# Shaping a minibinder for a DUF3144 protein

How does a small helical protein cover a surface that is partly oily and partly charged? The target, a DUF3144 domain-containing protein from Idiomarinaceae, offers a mostly helical site where aromatic and aliphatic side chains lie among glutamates, histidines and amides. Burying the oily groups is generally favorable, but polar groups that lose their water need new partners.

Target sequence: MKTTPTKAFLKRFNNGFHFCDTKAAQSTADALLRAQQSFYRHTNSGNAKAAHEAWQNVETLAHEVEQLVLGGVIELYEGDL

Starting binder, 77 residues: MSSFSSKLGAILLRLLTYFEQLEYIVENGKDSPELARAIQEGMEEAAEEVLEESDDEDVRKLVEEIMDEMEEILRSN

In silico complex, binder last:
């Protein structure tokens, strides 16, 4: 059985975010997590239109996280395991 | 080859987030073919960006595994 890369990667992202002491980086990462939760919630309820809108929000916020990483605000990987 | 850049990590995060969401809608929301196609297109774009950002064979194999699983999920449903 394989450990899924997504869960391990997101866990390391959250740990790295806690080392980044900026409110903007934390706020953006929190918004991304909330958009993901909204996506799952609407998918479960069968609201396809709202799920699609939530996914578009996830897409937007994921790109914003990339902008913060390029600006040196968030580090997504720093350690050895 | 020996280090994992923050830019590559951010793109991989995006790719993996989309994949998790695609898996979820296939398992729980089968009546959303437009959304599945949108996510598939996003994954394909992110995968190309990962491969443009890295020459690392381990990264290439990871992307190939993810994209193969994506195709299998879409085919089996």
């Amino acid at each position: 059985m394989k450990t899924t890369p997504t869960k391990a990667f997101l866990k390391r992202f959250n740990n790295g975010f806690h080392f980044c002491d900026t409110k903007a980086a934390q706020s953006t990462a929190d918004a991304l997590l909330r958009a993901q939760q909204s996506f799952y919630r609407h998918t479960n309820s069968g609201n396809a239109k709202a799920a699609h809108e939530a996914w578009q929000n996830v897409e937007t916020l994921a790109h914003e996280v990339e902008q913060l990483v390029l600006g040196g605000v968030i580090e997504l990987y720093e350690g050895d395991l | 080859m020996s280090s994992f850049s923050s830019k590559l990590g951010a793109i991989l995060l995006r790719l993996l987030t989309y994949f998790e969401q695609l898996e979820y809608i296939v398992e729980n929301g089968k009546d959303s073919p437009e959304l599945a196609r949108a996510i598939q297109e996003g994954m394909e774009e992110a995968a190309e960006e990962v491969l443009e950002e890295s020459d690392d064979e381990d990264v290439r194999k990871l992307v190939e595994e993810i994209m193969d699983e994506m195709e299998e999920i879409l085919r089996s449903n």

Every structure and binding outcome here is a prediction, with no measurement behind it. Substitutions are always in the binder, and each design is compared with the working design, the best one so far.

## 1. L12E

L12, in binder helix 1, has no steady contact with the target, so can glutamate there matter? The substitution is predicted to improve binding greatly, and this becomes the working design. E12 only grazes target T6 and F9, while binder A10, L13 and T17 gain packing and binder E49 no longer sits near the like-charged target E66. The benefit may be indirect.

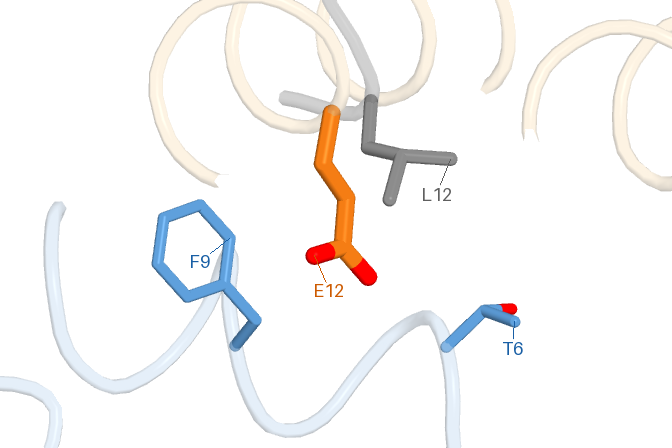
L12E beside target T6 and F9, with the old side chain gray, the new one orange and target residues blue. Only one of the repeated predictions is pictured each time, with dashes for its possible hydrogen bonds; the text goes by what most predictions agree on, which may be fewer bonds.

## 2. F4Y/S6K

Early in helix 1, F4 now makes no lasting contact and S6 brushes target V69. What do tyrosine and lysine bring? The design is more likely to bind, by the model, and both substitutions are carried forward. K6 rests against target V69, while Y4 stays unengaged. Lysine's longer hydrocarbon stem may help, but neither change is tested alone.

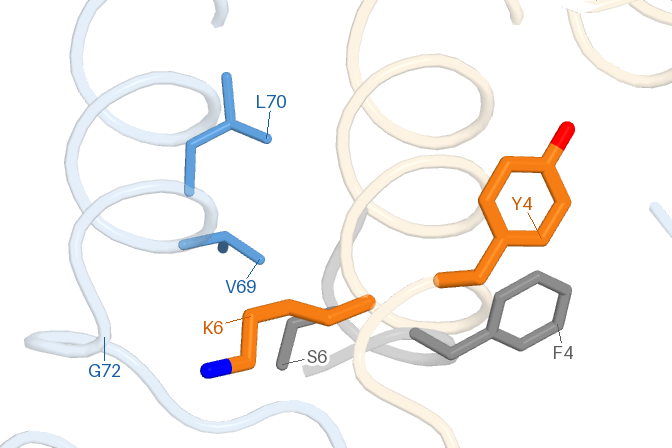
F4Y/S6K with target V69, L70 and G72.

## 3. Q21M

Q21, in helix 1, lies against target F39, Y40, W55 and V58 and hydrogen-bonds to Y40. Does methionine suit this largely aromatic pocket? It is predicted to impair binding, so glutamine stays. M21 keeps the same neighbors without the hydrogen bond, and binder E23 loses its salt bridge to target K7. The pocket may favor a polar tip as well as packing.

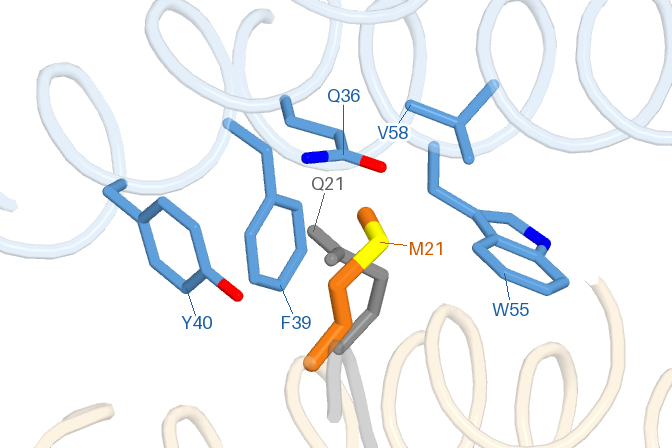
Q21M among target Q36, F39, Y40, W55 and V58.

## 4. R37E/A38S

In helix 2, R37 has no regular target partner and A38 skims target H52 and W55. What follows from a charge reversal and an added hydroxyl? Binding becomes far less likely, by the model, and the pair is dropped. S38 hydrogen-bonds to target W55, while binder Q21 loses its packing against target Y40. These contacts do little to explain so large a decline.

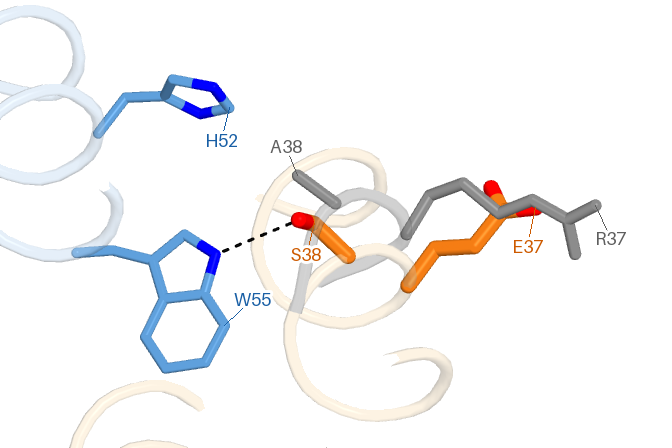
R37E/A38S with target H52 and W55.

## 5. Y18F

Y18, in helix 1, covers target W55, E59 and A62 and hydrogen-bonds to the E59 backbone. Does its hydroxyl matter? Removing it is predicted to impair binding severely, and tyrosine remains. F18 touches the same residues, though binder T17 loses target A62. The likeliest cause is the missing backbone hydrogen bond.

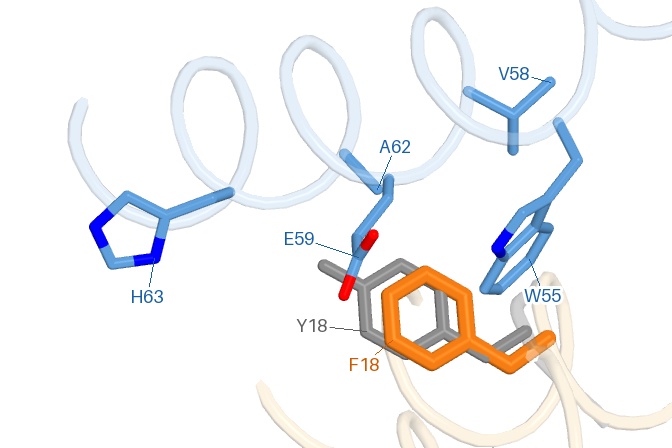
Y18F with target W55, E59 and A62.

## 6. Y18F/G42A

What if the same replacement of Y18, over target W55, E59 and A62, comes with alanine at G42, a helix 2 residue lightly touching target W55 and E59? This design is also much less likely to bind, by the model, and is set aside. A42 meets target W55, but F18 lacks the hydrogen bond and loses target A62. An added methyl apparently cannot compensate.

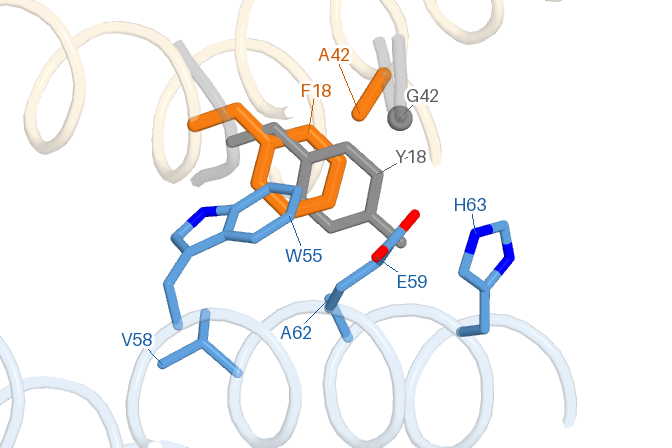
Y18F/G42A with target W55, E59 and A62.

## 7. I39M

Binder I39, in helix 2, leans on target F39 and W55. How does unbranched methionine compare? Predicted binding is about the same, and the working design keeps isoleucine. M39 reaches both rings, suggesting that either hydrophobic shape serves. Binder Q21 loses its hydrogen bond to target Y40, and binder E23 its salt bridge, so those losses alone may not explain Q21M.

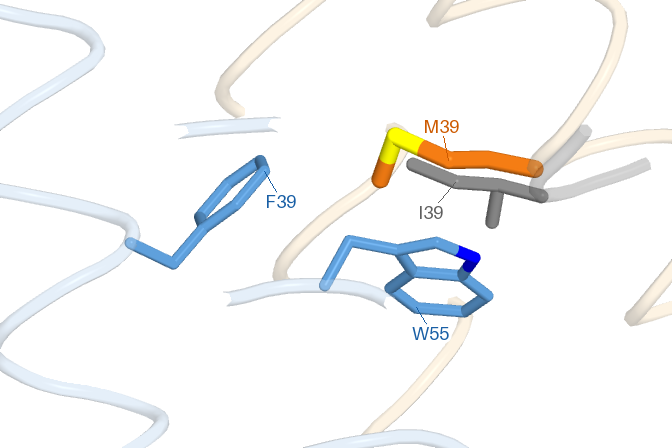
I39M against target F39 and W55.

## 8. R14K

R14, in helix 1, lies along target A62, H63 and E66 and forms a salt bridge with E66. Is lysine equivalent? The exchange is predicted to impair binding sharply, so arginine is retained. K14 preserves the salt bridge but leaves target A62 and H63. Arginine's reach and broad, flat end probably supply packing that charge alone cannot.

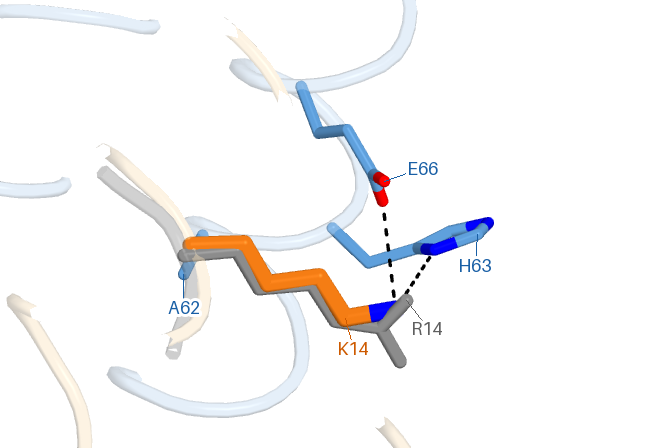
R14K with target A62, H63 and E66.

## 9. Y18R/Q21N

Binder Y18 spans target W55, E59 and A62, and Q21 fills the pocket around target Y40. How do a positive charge and a shorter amide fare? By the model, the design is far less likely to bind, and it is discarded. The binder shifts: R18 forms a salt bridge with target E59 but leaves W55, while N21 touches target F39 and hydrogen-bonds to target Q36. The new polar contacts seem not to repay the lost packing.

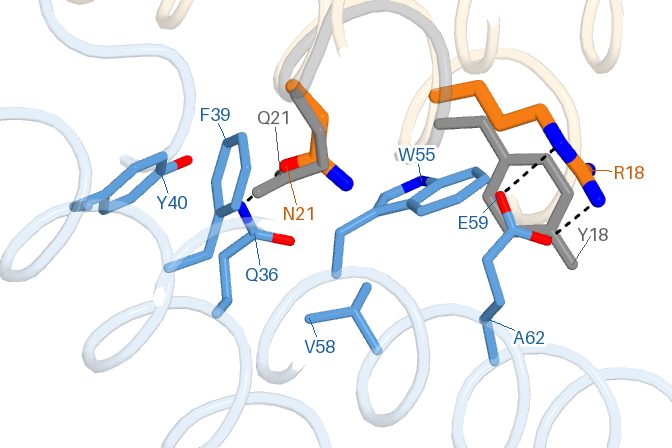
Y18R/Q21N with target Q36, F39, Y40, W55 and E59.

## 10. G9L/Y24F

On helix 1, G9 just reaches target F9 and L76, while Y24 contacts target F39, Y40, T43 and N44, hydrogen-bonding to the last. What if both become more hydrophobic? The pair is predicted to impair binding greatly and is not kept. In an altered pose, L9 meets target L76 and F24 retains only target Y40 and T43. Added bulk, the missing hydroxyl or both could be responsible.

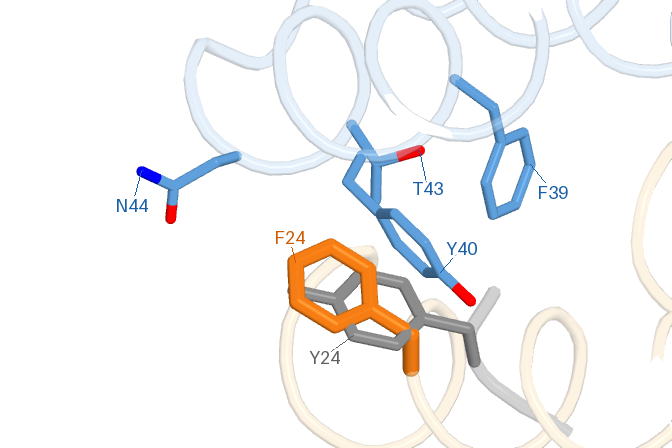
Y24F with target F39, Y40, T43 and N44.

## 11. Y18I/I39A

Binder Y18 and I39 share target W55, with Y18 also on target E59 and A62, and I39 on target F39. What do smaller aliphatic side chains do? They make binding much less likely, by the model, and the working design stands. No reliable pose emerges, so reduced coverage of target W55 is only a possible explanation.

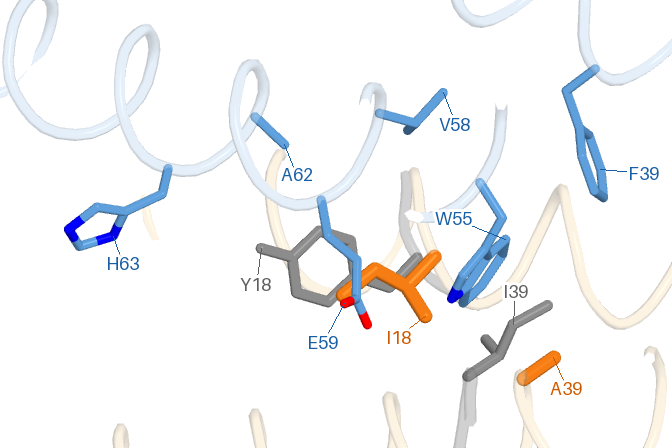
Y18I/I39A with target F39, W55, E59 and A62.

## 12. T17M

T17, in helix 1, sits against target Q36 and A62. How does a longer, nonpolar side chain behave here? Methionine is predicted to impair binding strongly, so threonine stays. M17 contacts target Q36 and V58, but the binder moves, and its A10 loses target V69 and L70. The extra length may push the helix out of place.

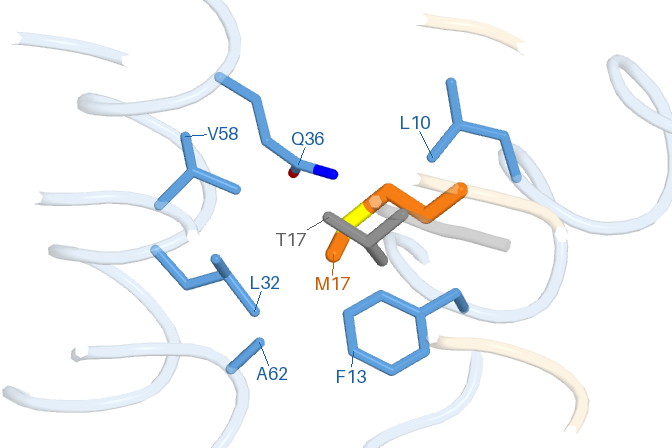
T17M with target Q36, V58 and A62.

## 13. L13W/E69F

Binder L13, in helix 1, rests on target F13, and binder E69, in helix 3, grazes target K2. What comes of making both aromatic? The design is less likely to bind, by the model, and neither change is adopted. W13 reaches target F17 and L32 in a shifted pose, while F69 finds no steady partner. Tryptophan's bulk may drive the movement, though its effect is not isolated.

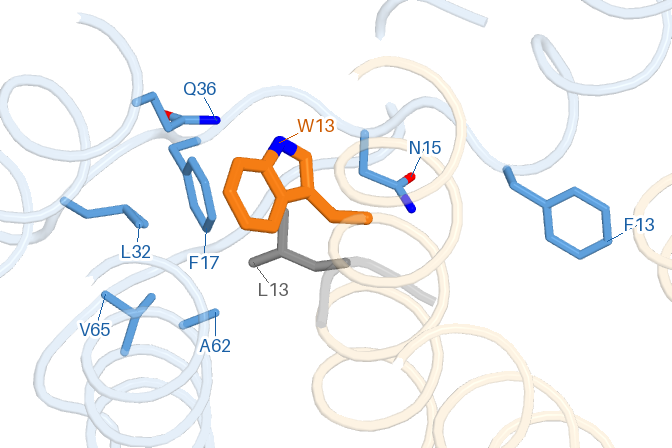
L13W with target F13, F17 and L32.

## 14. E12D/Y18R

Binder E12 brushes target T6 and F9, and Y18 lies over target W55, E59 and A62. What happens with a shorter acid and an arginine? Together they are predicted to impair binding severely and are rejected. The binder cannot be placed with confidence, so contacts offer no explanation, although the result matches the other replacements of Y18.

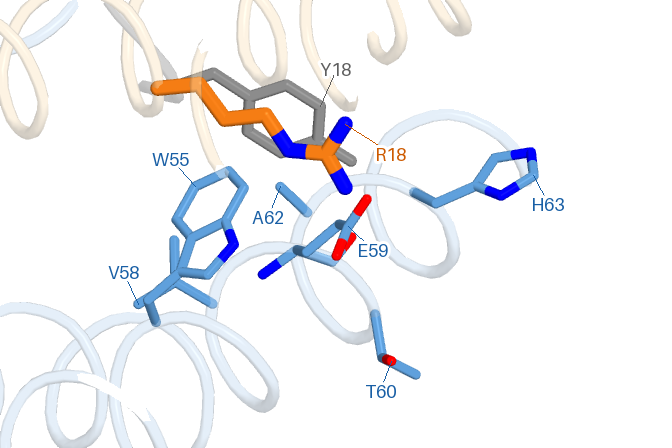
Y18R, with the variant laid onto the earlier design's pose, near target W55, E59 and A62.

## 15. Q21R/E49K

Binder Q21 occupies the pocket of target F39, Y40, W55 and V58, while E49, in helix 2, skims target H63. How does positive charge at both positions fare? The model makes binding far less likely, and the working design is unchanged. The pose is uncertain. Arginine may be too large or too charged for that pocket, but E49K could also contribute.

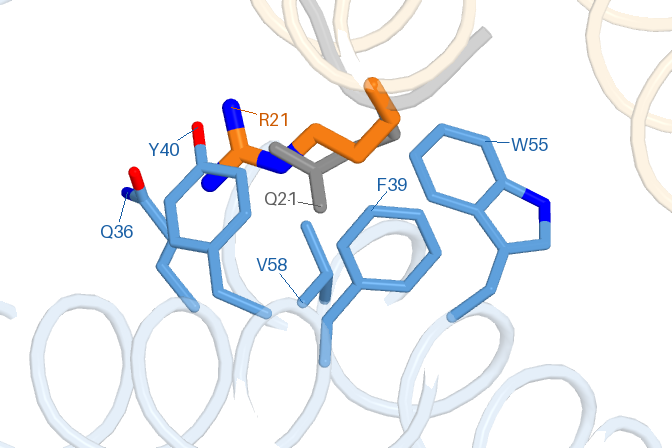
Q21R with target F39, Y40, W55 and V58.

## 16. Y18K/Y24V

Binder Y18 packs and hydrogen-bonds at target E59, as Y24 does at target N44. Can lysine and valine take their places? This pair is predicted to impair binding greatly, and both tyrosines stay. The binder repositions, with K18 forming a salt bridge to target E59 and V24 touching target Y40 and T43. These contacts appear to be a poor trade for the rings and their hydroxyls.

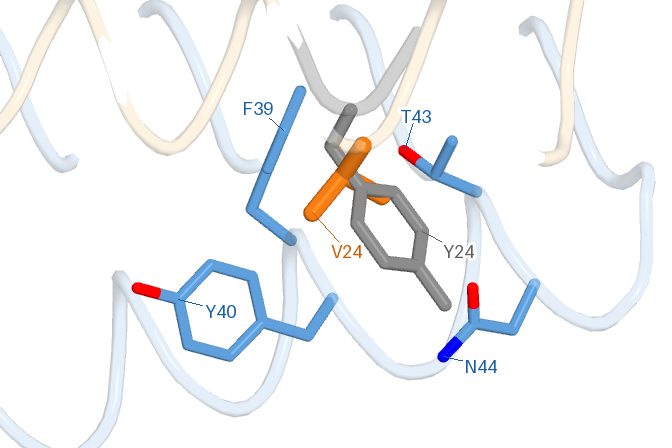
Y24V with target F39, Y40, T43 and N44.

## 17. S3N

S3, near the start of helix 1, makes no persistent target contact. Does asparagine alter anything? The design is about as likely to bind as before, by the model, and serine is kept. N3 is also unengaged, which probably explains the indifference.

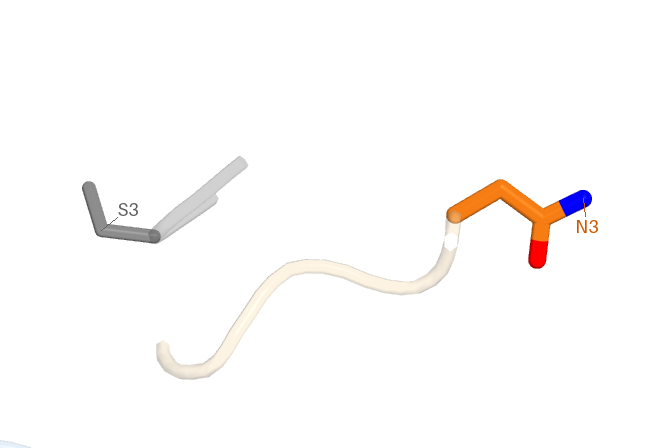
S3N, with the old binder laid onto the new pose and no target residue close enough to draw.

## What this target asks of a binder

The best design overall is design 2, which carries F4Y/S6K/L12E. By the model, it is far more likely to bind than the starting binder, and its interface is predicted with confidence.

Final sequence: MSSYSKKLGAIELRLLTYFEQLEYIVENGKDSPELARAIQEGMEEAAEEVLEESDDEDVRKLVEEIMDEMEEILRSN

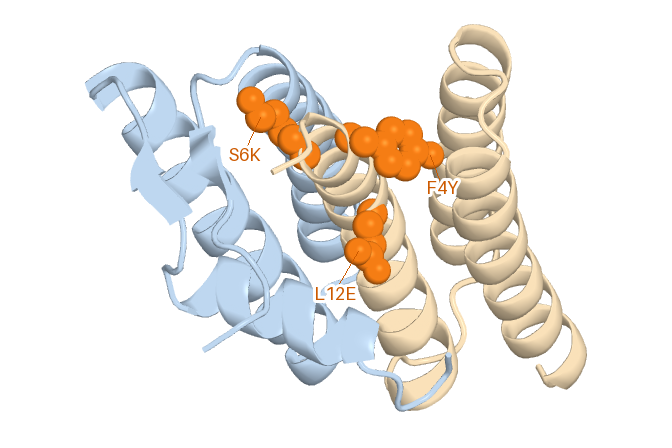
The whole final complex, with the target pale blue, the binder pale orange and the F4Y/S6K/L12E side chains as orange spheres.

The predictions favor an interface carried by binder helix 1, with side chains that combine packing and polar bonding. The clearest preferences are tyrosine at 18, against target W55 and the E59 backbone, arginine at 14, along target A62, H63 and E66, and glutamine at 21, in the aromatic pocket. Compact threonine is favored over methionine at 17. Binder L13 and Y24 also look worth keeping, although they are changed only in pairs.

From helix 2, L35 and I39 cover target F39 and W55 with hydrophobic side chains, and methionine is tolerated at binder position 39. At the margin, the predictions favor glutamate over leucine at 12, along with Y4 and K6 as a pair. They argue against removing the hydroxyl of Y18, trading packing for a bare salt bridge, and adding bulk that may displace helix 1.